# Tuning a minibinder against holo-[acyl-carrier-protein] synthase

The starting design is a 92-residue minibinder that lays its first helix across a largely helical face of holo-[acyl-carrier-protein] synthase from Clostridia. All structures and changes in binding described here come from computation, not experiment.

Target: MRILNGIDIIRISRIKNIIEKFGDKFINRVFLPNEIKYCESRGNKAIHYAVRIAAKEAVAKALGTGISKDISWKDIEVVNNDTGKPEVILHNEAKNVLKRMGGYDVSLSLSHEGNNAVAQVIILIKS

Starting binder: MARLVDERDYDVDLSADGAPPPARVRVRVRRFDDGTVRVEMVYGGEEYRIRYRVDDPRALYDGEEKAVFIFFFIAIRHPAVFDDMMEHRPRR

This is the structural model for those sequences.
């Protein structure tokens, strides 16, 4: 059994400013429809968009690929389960990378404080 | 005819921590007196272009999917550079 991990931190104001300037052009390039629906339902949407970008970056680090032309932000989806706990769904090439490395579980934790949003990801790999 | 009022060049490293060799992008930002901003980005030996107007940056004219991706990749990974790229007033 192997563990891979990734962590990323991002300034919330950075994401807020990009959204204010570029709106849907930015949002639709980075996020999937269900992520957008969730974030737009929140009172402070910039926080929720920021933690999701941190999560996508953290997952890409844990996969060993980073965000690239082959694995984009939209290939990594953050969802909230019935209790509100964030979870990860991988799509397309990101899903294939996880399968090829023998990954069978992806655990996500999100937090924010002040102007910082952080995400931590742990991936369990079958030996 | 729009006239060029400012031109700035950037060399941006888009490499991810612990990922394959560095991915550099060369960026040239040209600002015109009619409010047009043209952004040229060279990534992987290929040139990508977007343009927008200062009064409507949400309308990225002539942007292809890869150009828009690179543009926002810079925005997320290099915020100080991106903020400088978005400064629409000449520095004088």
């Amino acid at each position: 059994m192997r563990i891979l991990n990734g962590i990323d931190i991002i300034r919330i104001s950075r994401i807020k400013n990009i959204i204010e300037k570029f709106g849907d052009k930015f949002i639709n390039r980075v996020f999937l429809p269900n992520e957008i629906k969730y974030c737009e339902s929140r009172g402070n949407k910039a926080i929720h968009y920021a933690v999701r970008i941190a999560a996508k970056e953290a997952v890409a680090k844990a996969l060993g690929t980073g965000i690239s032309k082959d694995i984009s932000w939209k290939d990594i989806e953050v969802v909230n389960n019935d209790t509100g706990k964030p979870e990860v769904i991988l799509h397309n090439e990101a899903k294939n990378v996880l399968k090829r490395m023998g990954g069978y579980d992806v655990s996500l934790s999100l937090s924010h404080e002040g102007n910082n949003a952080v995400a931590q990801v742990i991936i369990l790999i079958k030996s | 005819m729009a006239r060029l009022v400012d031109e700035r060049d950037y060399d941006v490293d888009l490499s991810a921590d612990g990922a394959p060799p560095p991915a550099r992008v060369r960026v040239r930002v040209r600002r015109f007196d009619d409010g047009t901003v043209r952004v040229e980005m060279v990534y992987g030996g290929e040139e990508y272009r977007i343009r927008y107007r200062v009064d409507d940056p949400r309308a990225l004219y002539d942007g292809e999917e890869k150009a828009v991706f690179i543009f926002f990749f810079i925005a997320i990974r290099h915020p100080a550079v991106f903020d400088d790229m978005m400064e629409h007033r000449p520095r004088r």

Along that helix, Phe69, Phe72, Phe73 and Ile76 cover a hydrophobic patch that includes target Ile18, Phe22, Phe26, Ile67 and Trp73. Binder Glu65 forms a salt bridge with target Arg29, and binder Arg77 with target Glu57. The preceding loop and the second helix close around target Phe22. Each variant is compared with the parent, the best design so far.

## Variant 1

With Glu65Asp, Val68Trp and Ile76Lys, predicted affinity decreases. All lie in the first helix. Asp65 keeps the salt bridge to target Arg29, and Trp68 extends to target Phe22. Lys76 pairs with target Asp8 but abandons Phe26, Ile53 and Trp73. Losing that hydrophobic fit is a plausible cause, though the mutations aren't separated. The starting design remains the parent.

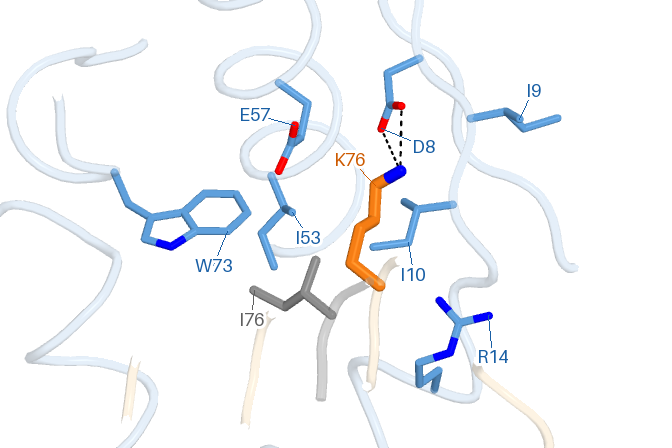
Ile76Lys near target Asp8, Ile53 and Trp73, with the old side chain gray, the new one orange and target residues blue. Each close-up shows one of several predicted models, with close polar atoms joined by dashes; the discussion ignores those that don't recur across predictions.

## Variant 2

Ala23Asp leaves predicted affinity about the same. Neither side chain at this loop position makes steady contact with the target, so the added charge probably has little to act on. It isn't kept.

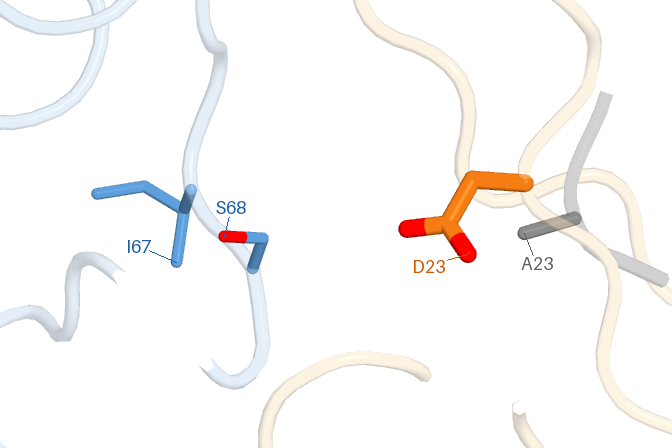
Ala23Asp with target Ile67 and Ser68.

## Variant 3

Combining Pro20Thr, Arg58Gln and Phe71Leu is predicted to diminish binding. Loop residue 20 only grazed the target to begin with. Gln58, also in a loop, moves its hydrogen bond from the backbone of target Glu20 to that of Phe22. In the first helix, the smaller Leu71 no longer reaches target Phe22, which may be the costly change. The parent stands.

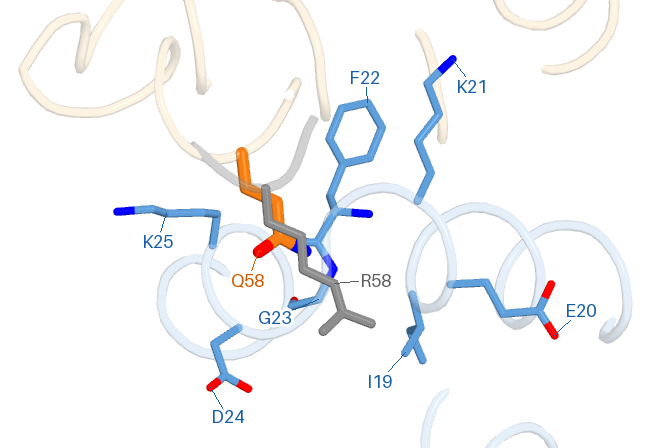
Arg58Gln beside target Glu20, Phe22 and Lys25.

## Variant 4

Ala16Asn makes no appreciable difference to predicted binding. The loop alanine had no steady partner, while asparagine hydrogen bonds to target Asp8 and rests against Lys61. Such a bond may merely replace one to water. The mutation is set aside.

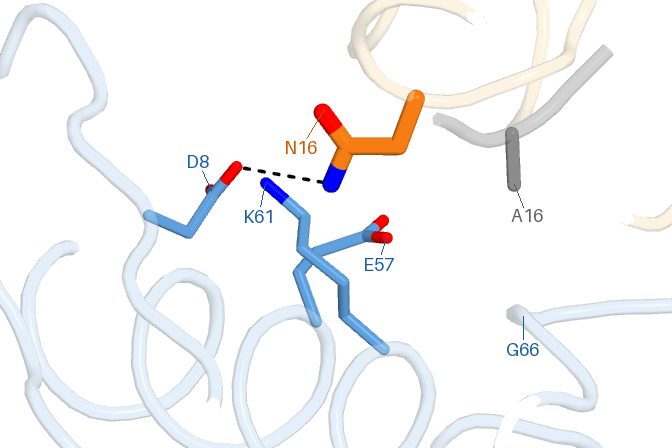
Ala16Asn with target Asp8 and Lys61.

## Variant 5

For Ala19Gln, Leu60Met and Arg77Glu, predicted affinity decreases sharply, and the variant is dropped. It cannot be placed reliably on the target, so only the parent's contacts offer clues. In the loops, Ala19 brushes target Thr65, and Leu60 lies against Phe22 and Lys25. Arg77 pairs with target Glu57, with Asp8 nearby, so reversing its charge could turn attraction into repulsion.

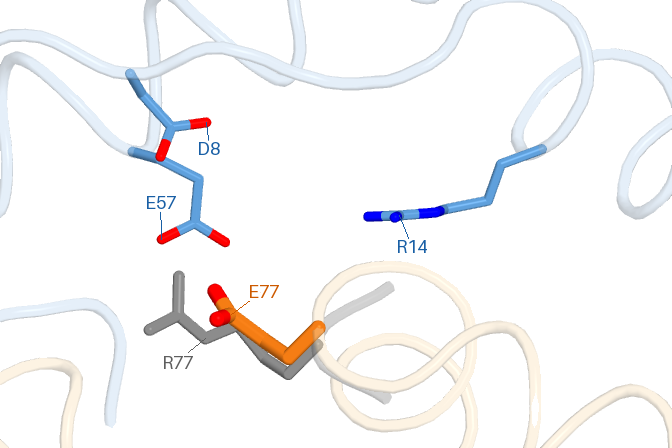
Arg77Glu, laid onto the parent's pose, with target Asp8, Arg14 and Glu57.

## Variant 6

Predicted binding holds steady with Arg58Ala. The hydrogen bond to the backbone of target Glu20 disappears, but alanine still touches Phe22. The long, charged side chain seems dispensable in this loop, although the parent keeps it.

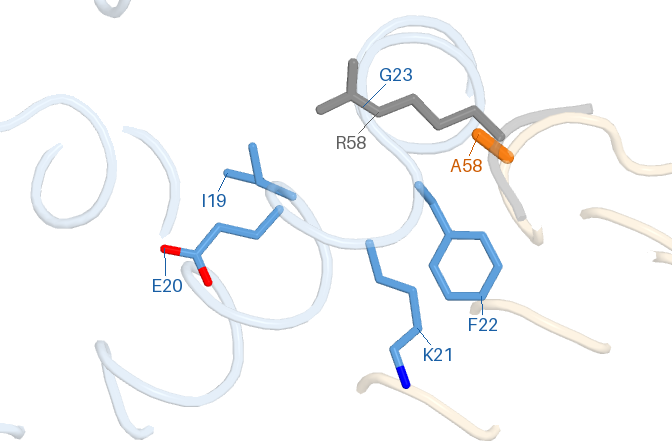
Arg58Ala beside target Glu20 and Phe22.

## Variant 7

Phe72Ile, Ile76Arg and Pro79Asp together are predicted to diminish binding severely. No dependable model of the complex emerges. In the parent, Phe72 nestles among target Ile18, Phe22 and Phe26, Ile76 sits against Ile53 and Trp73, and Pro79 of the second helix meets Arg14. Shrinking one central hydrophobe while charging another probably disrupts the core of the interface. Nothing carries forward.

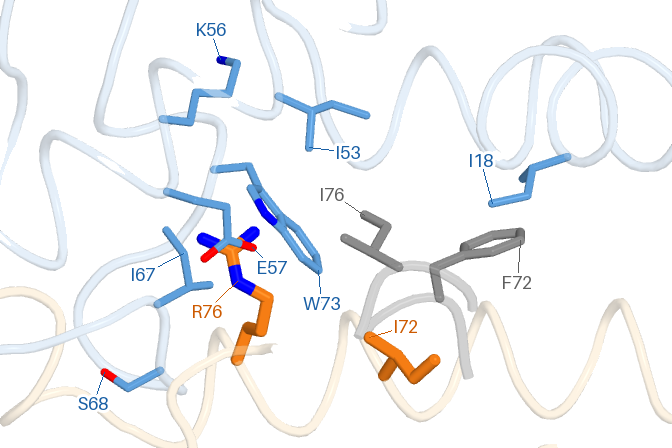
Ile76Arg and Phe72Ile, laid onto the parent's pose, with target Ile18, Ile53 and Trp73.

## Variant 8

Ala75Gly decreases predicted affinity. Alanine's methyl group rests on target Ile18, whereas glycine hardly reaches it. Glycine also tends to destabilize helices, so both packing and the binder's first helix may suffer. Alanine stays.

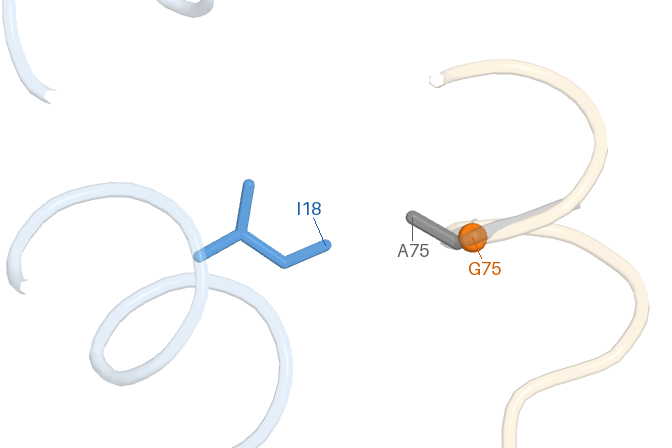
Ala75Gly opposite target Ile18.

## Variant 9

Glu65Asp, Phe69Asp and Arg77Lys, all in the first helix, are predicted to boost binding. Asp69 gives up phenylalanine's contacts with target Ile67, Ser68 and Ser72, but still touches Trp73 and joins Asp65 in pairing with Arg29. Lys77 switches its salt bridge from target Glu57 to Asp8, despite the like charge of Lys61 nearby. Binder Lys66 also gains a hydrogen bond to the backbone of target Ser68.

Better charge matching may explain the gain, but no mutation can be credited individually. This variant becomes the parent.

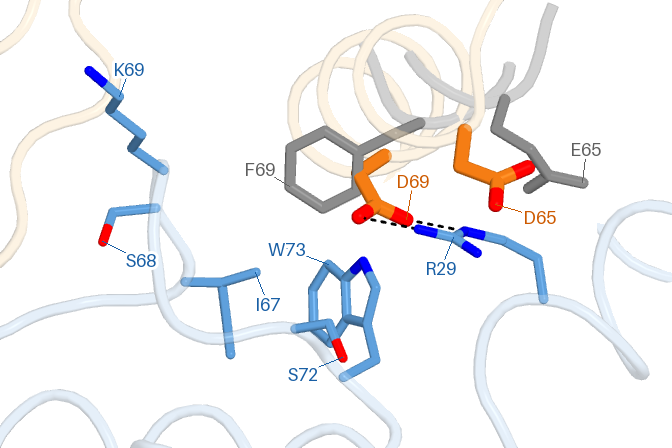
Phe69Asp and Glu65Asp with target Arg29, Ser68 and Trp73.

## Variant 10

Predicted affinity decreases with Ala16Ile, Lys66Asn and Pro79Val. Residue 16 still has no steady contact, and Val79 meets target Arg14 as proline did. The clearest loss is in the first helix, where the shorter Asn66 forfeits the hydrogen bond to the backbone of target Ser68 and only skims Lys69. The set is discarded.

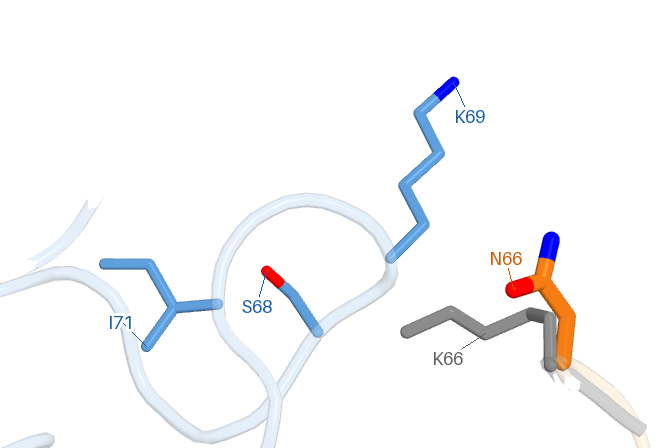
Lys66Asn near target Ser68 and Lys69.

## Variant 11

Asp69Gln is roughly neutral for predicted binding. It trades the salt bridge with target Arg29 for contacts with Ile67 and Ser72 and a hydrogen bond to the Ser68 backbone. The exchange appears even, suggesting that a negative charge is not essential here. Asp69 remains.

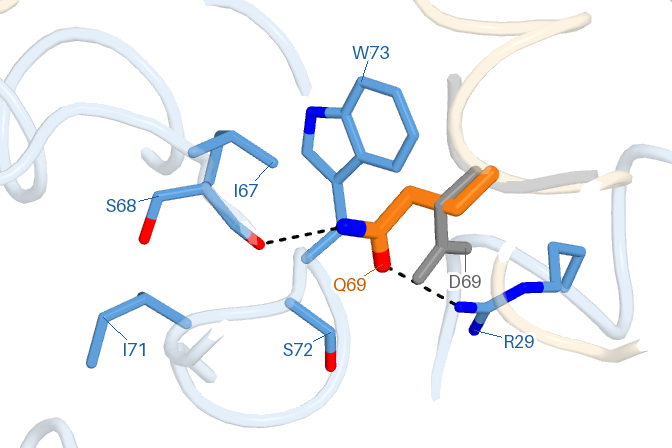
Asp69Gln among target Arg29, Ile67, Ser68 and Trp73.

## Variant 12

The set Phe71Val, Ala75Glu and Phe82Val is predicted to diminish binding. Both phenylalanines, one from each helix, lay against target Phe22, and neither valine holds a steady contact. Glu75 reaches target Ile18 and Phe22 and pairs with Lys21, but apparently cannot make up for the missing rings. The parent is unchanged.

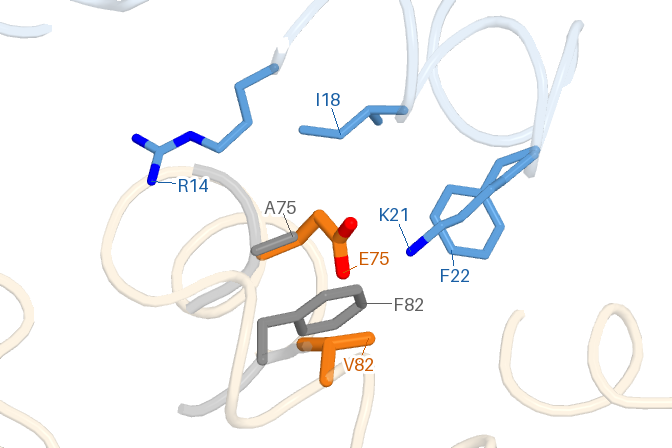
Ala75Glu and Phe82Val with target Ile18, Lys21 and Phe22.

## Variant 13

With Tyr43Asp, Arg58Tyr and Lys66Glu, predicted affinity decreases. Strand residue 43 loses only a glancing contact. Tyr58 drops the hydrogen bond to target Glu20 and scarcely meets Phe22. Glu66 touches target Lys69 without forming a salt bridge, and loses the bond to the Ser68 backbone. Since position 58 tolerated alanine, suspicion falls on position 66 or on a poor fit for tyrosine. None is retained.

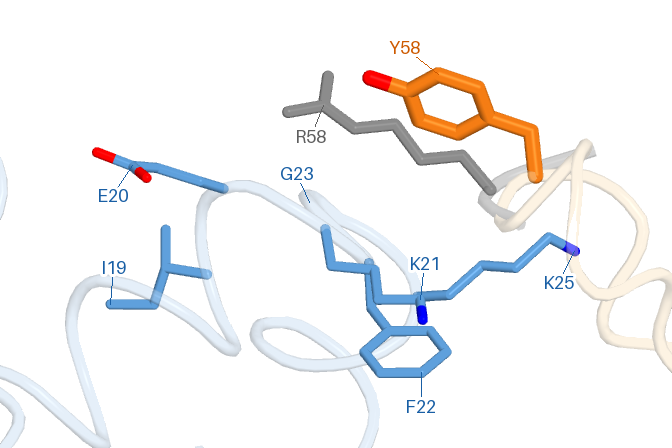
Arg58Tyr beside target Glu20, Phe22 and Lys25.

## Variant 14

Arg58Gly, Lys77Met and Phe82Tyr together decrease predicted affinity. Gly58 loses contact with target Phe22 and may loosen its loop. Met77 lies against target Glu57 but, being uncharged, cannot keep the salt bridge to Asp8. Tyr82 meets target Phe22 as before, making the other mutations likelier causes. The parent stays.

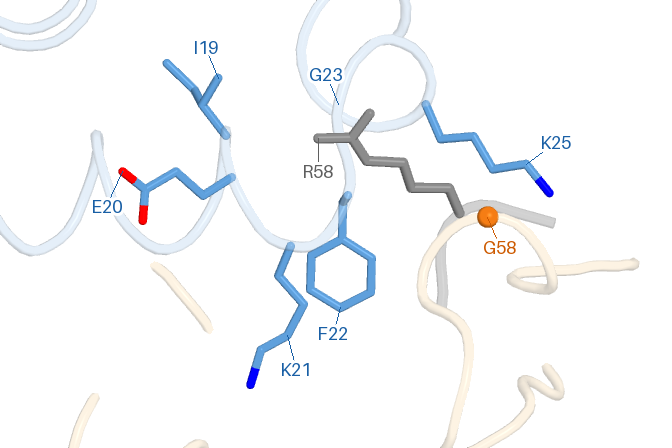
Arg58Gly near target Lys21, Phe22 and Lys25.

## Variant 15

Ala75Asp leaves predicted binding essentially unchanged. Aspartate keeps the backbone hydrogen bond to target Arg14, adds a salt bridge to it and touches Ile18. The cost of placing a charge beside a hydrophobic patch may cancel the benefit. It isn't adopted.

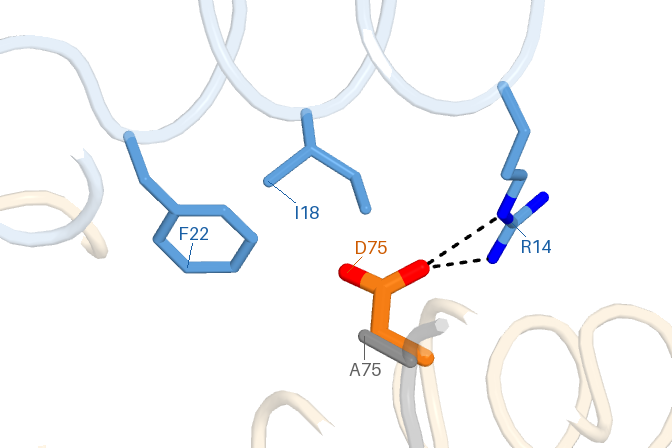
Ala75Asp with target Arg14 and Ile18.

## Variant 16

Phe82His increases predicted affinity. This second-helix ring leaves target Phe22 to lie against Arg14 and Ile18 and hydrogen bond to Asn17. Binder Tyr52 and Leu60 now contact target Phe22, while binder Asp83 loses a salt bridge to Arg14. Histidine plausibly suits this partly polar rim because it can both pack and hydrogen bond. This is the new parent.

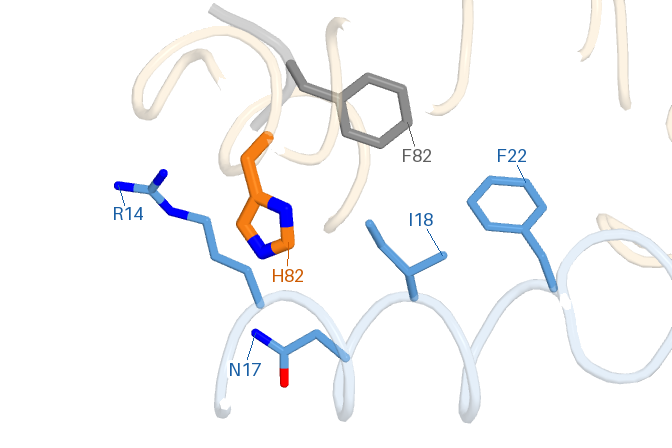
Phe82His with target Arg14, Asn17, Ile18 and Phe22.

## Variant 17

Ile50Val, Phe73Arg and Ala75Leu are predicted to boost binding. Strand residue 50 has no steady target contact in either form. In the first helix, Arg73 preserves contact with target Trp73, turns a simple contact with Glu57 into a salt bridge, and hydrogen bonds to the Ile67 backbone. Leu75 settles against target Ile18 and Phe22, where alanine made only faint contact with Arg14 and Ile18. Either helix mutation could drive the gain, and the whole set is kept.

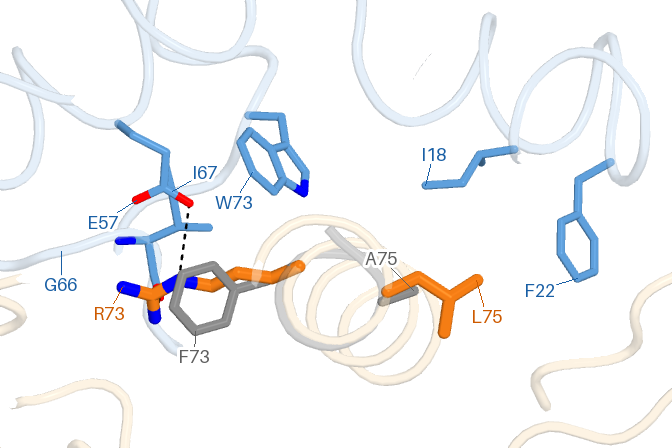
Phe73Arg and Ala75Leu with target Ile18, Phe22, Glu57, Ile67 and Trp73.

## What this target wants

Variant 17 is the best design overall, with a confidently modelled interface and far higher predicted affinity than the start. It carries Ile50Val, Glu65Asp, Phe69Asp, Phe73Arg, Ala75Leu, Arg77Lys and Phe82His.

Final binder: MARLVDERDYDVDLSADGAPPPARVRVRVRRFDDGTVRVEMVYGGEEYRVRYRVDDPRALYDGEDKAVDIFFRILIKHPAVHDDMMEHRPRR

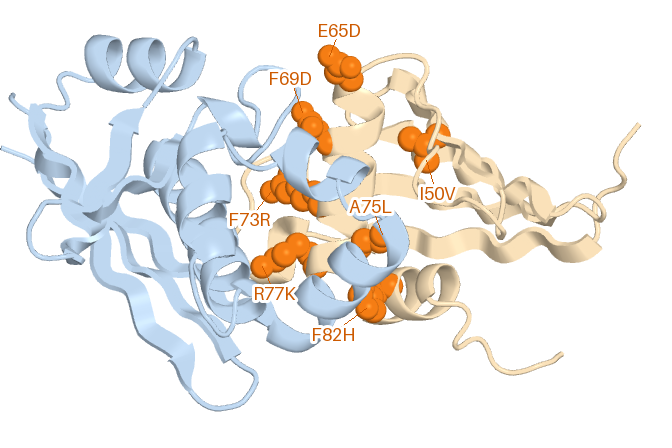
The final complex, with the target pale blue, the binder pale orange and side chains that differ from the start as orange spheres.

The predictions favor a hydrophobic center on the first helix. Binder Phe71, Phe72 and Leu75 cover the area around target Ile18 and Phe22, while binder Ile76 fits against target Phe26, Ile53 and Trp73.

Around that center, they favor polar side chains matched to their neighbors: aspartate at 65 and aspartate or glutamine at 69 near target Arg29, arginine at 73 for target Glu57, lysine at 77 for target Asp8, and histidine at 82 for target Asn17. Extra polar contacts alone, as with Asn16 or Asp75, bring no predicted gain.

The clearest thing to avoid is glycine at 75. On the less direct evidence of combined mutations, the predictions also disfavor shrinking Phe71 or Phe72, putting a positive charge at 76, replacing Lys66 with asparagine or glutamate, and removing or reversing the positive charge at 77.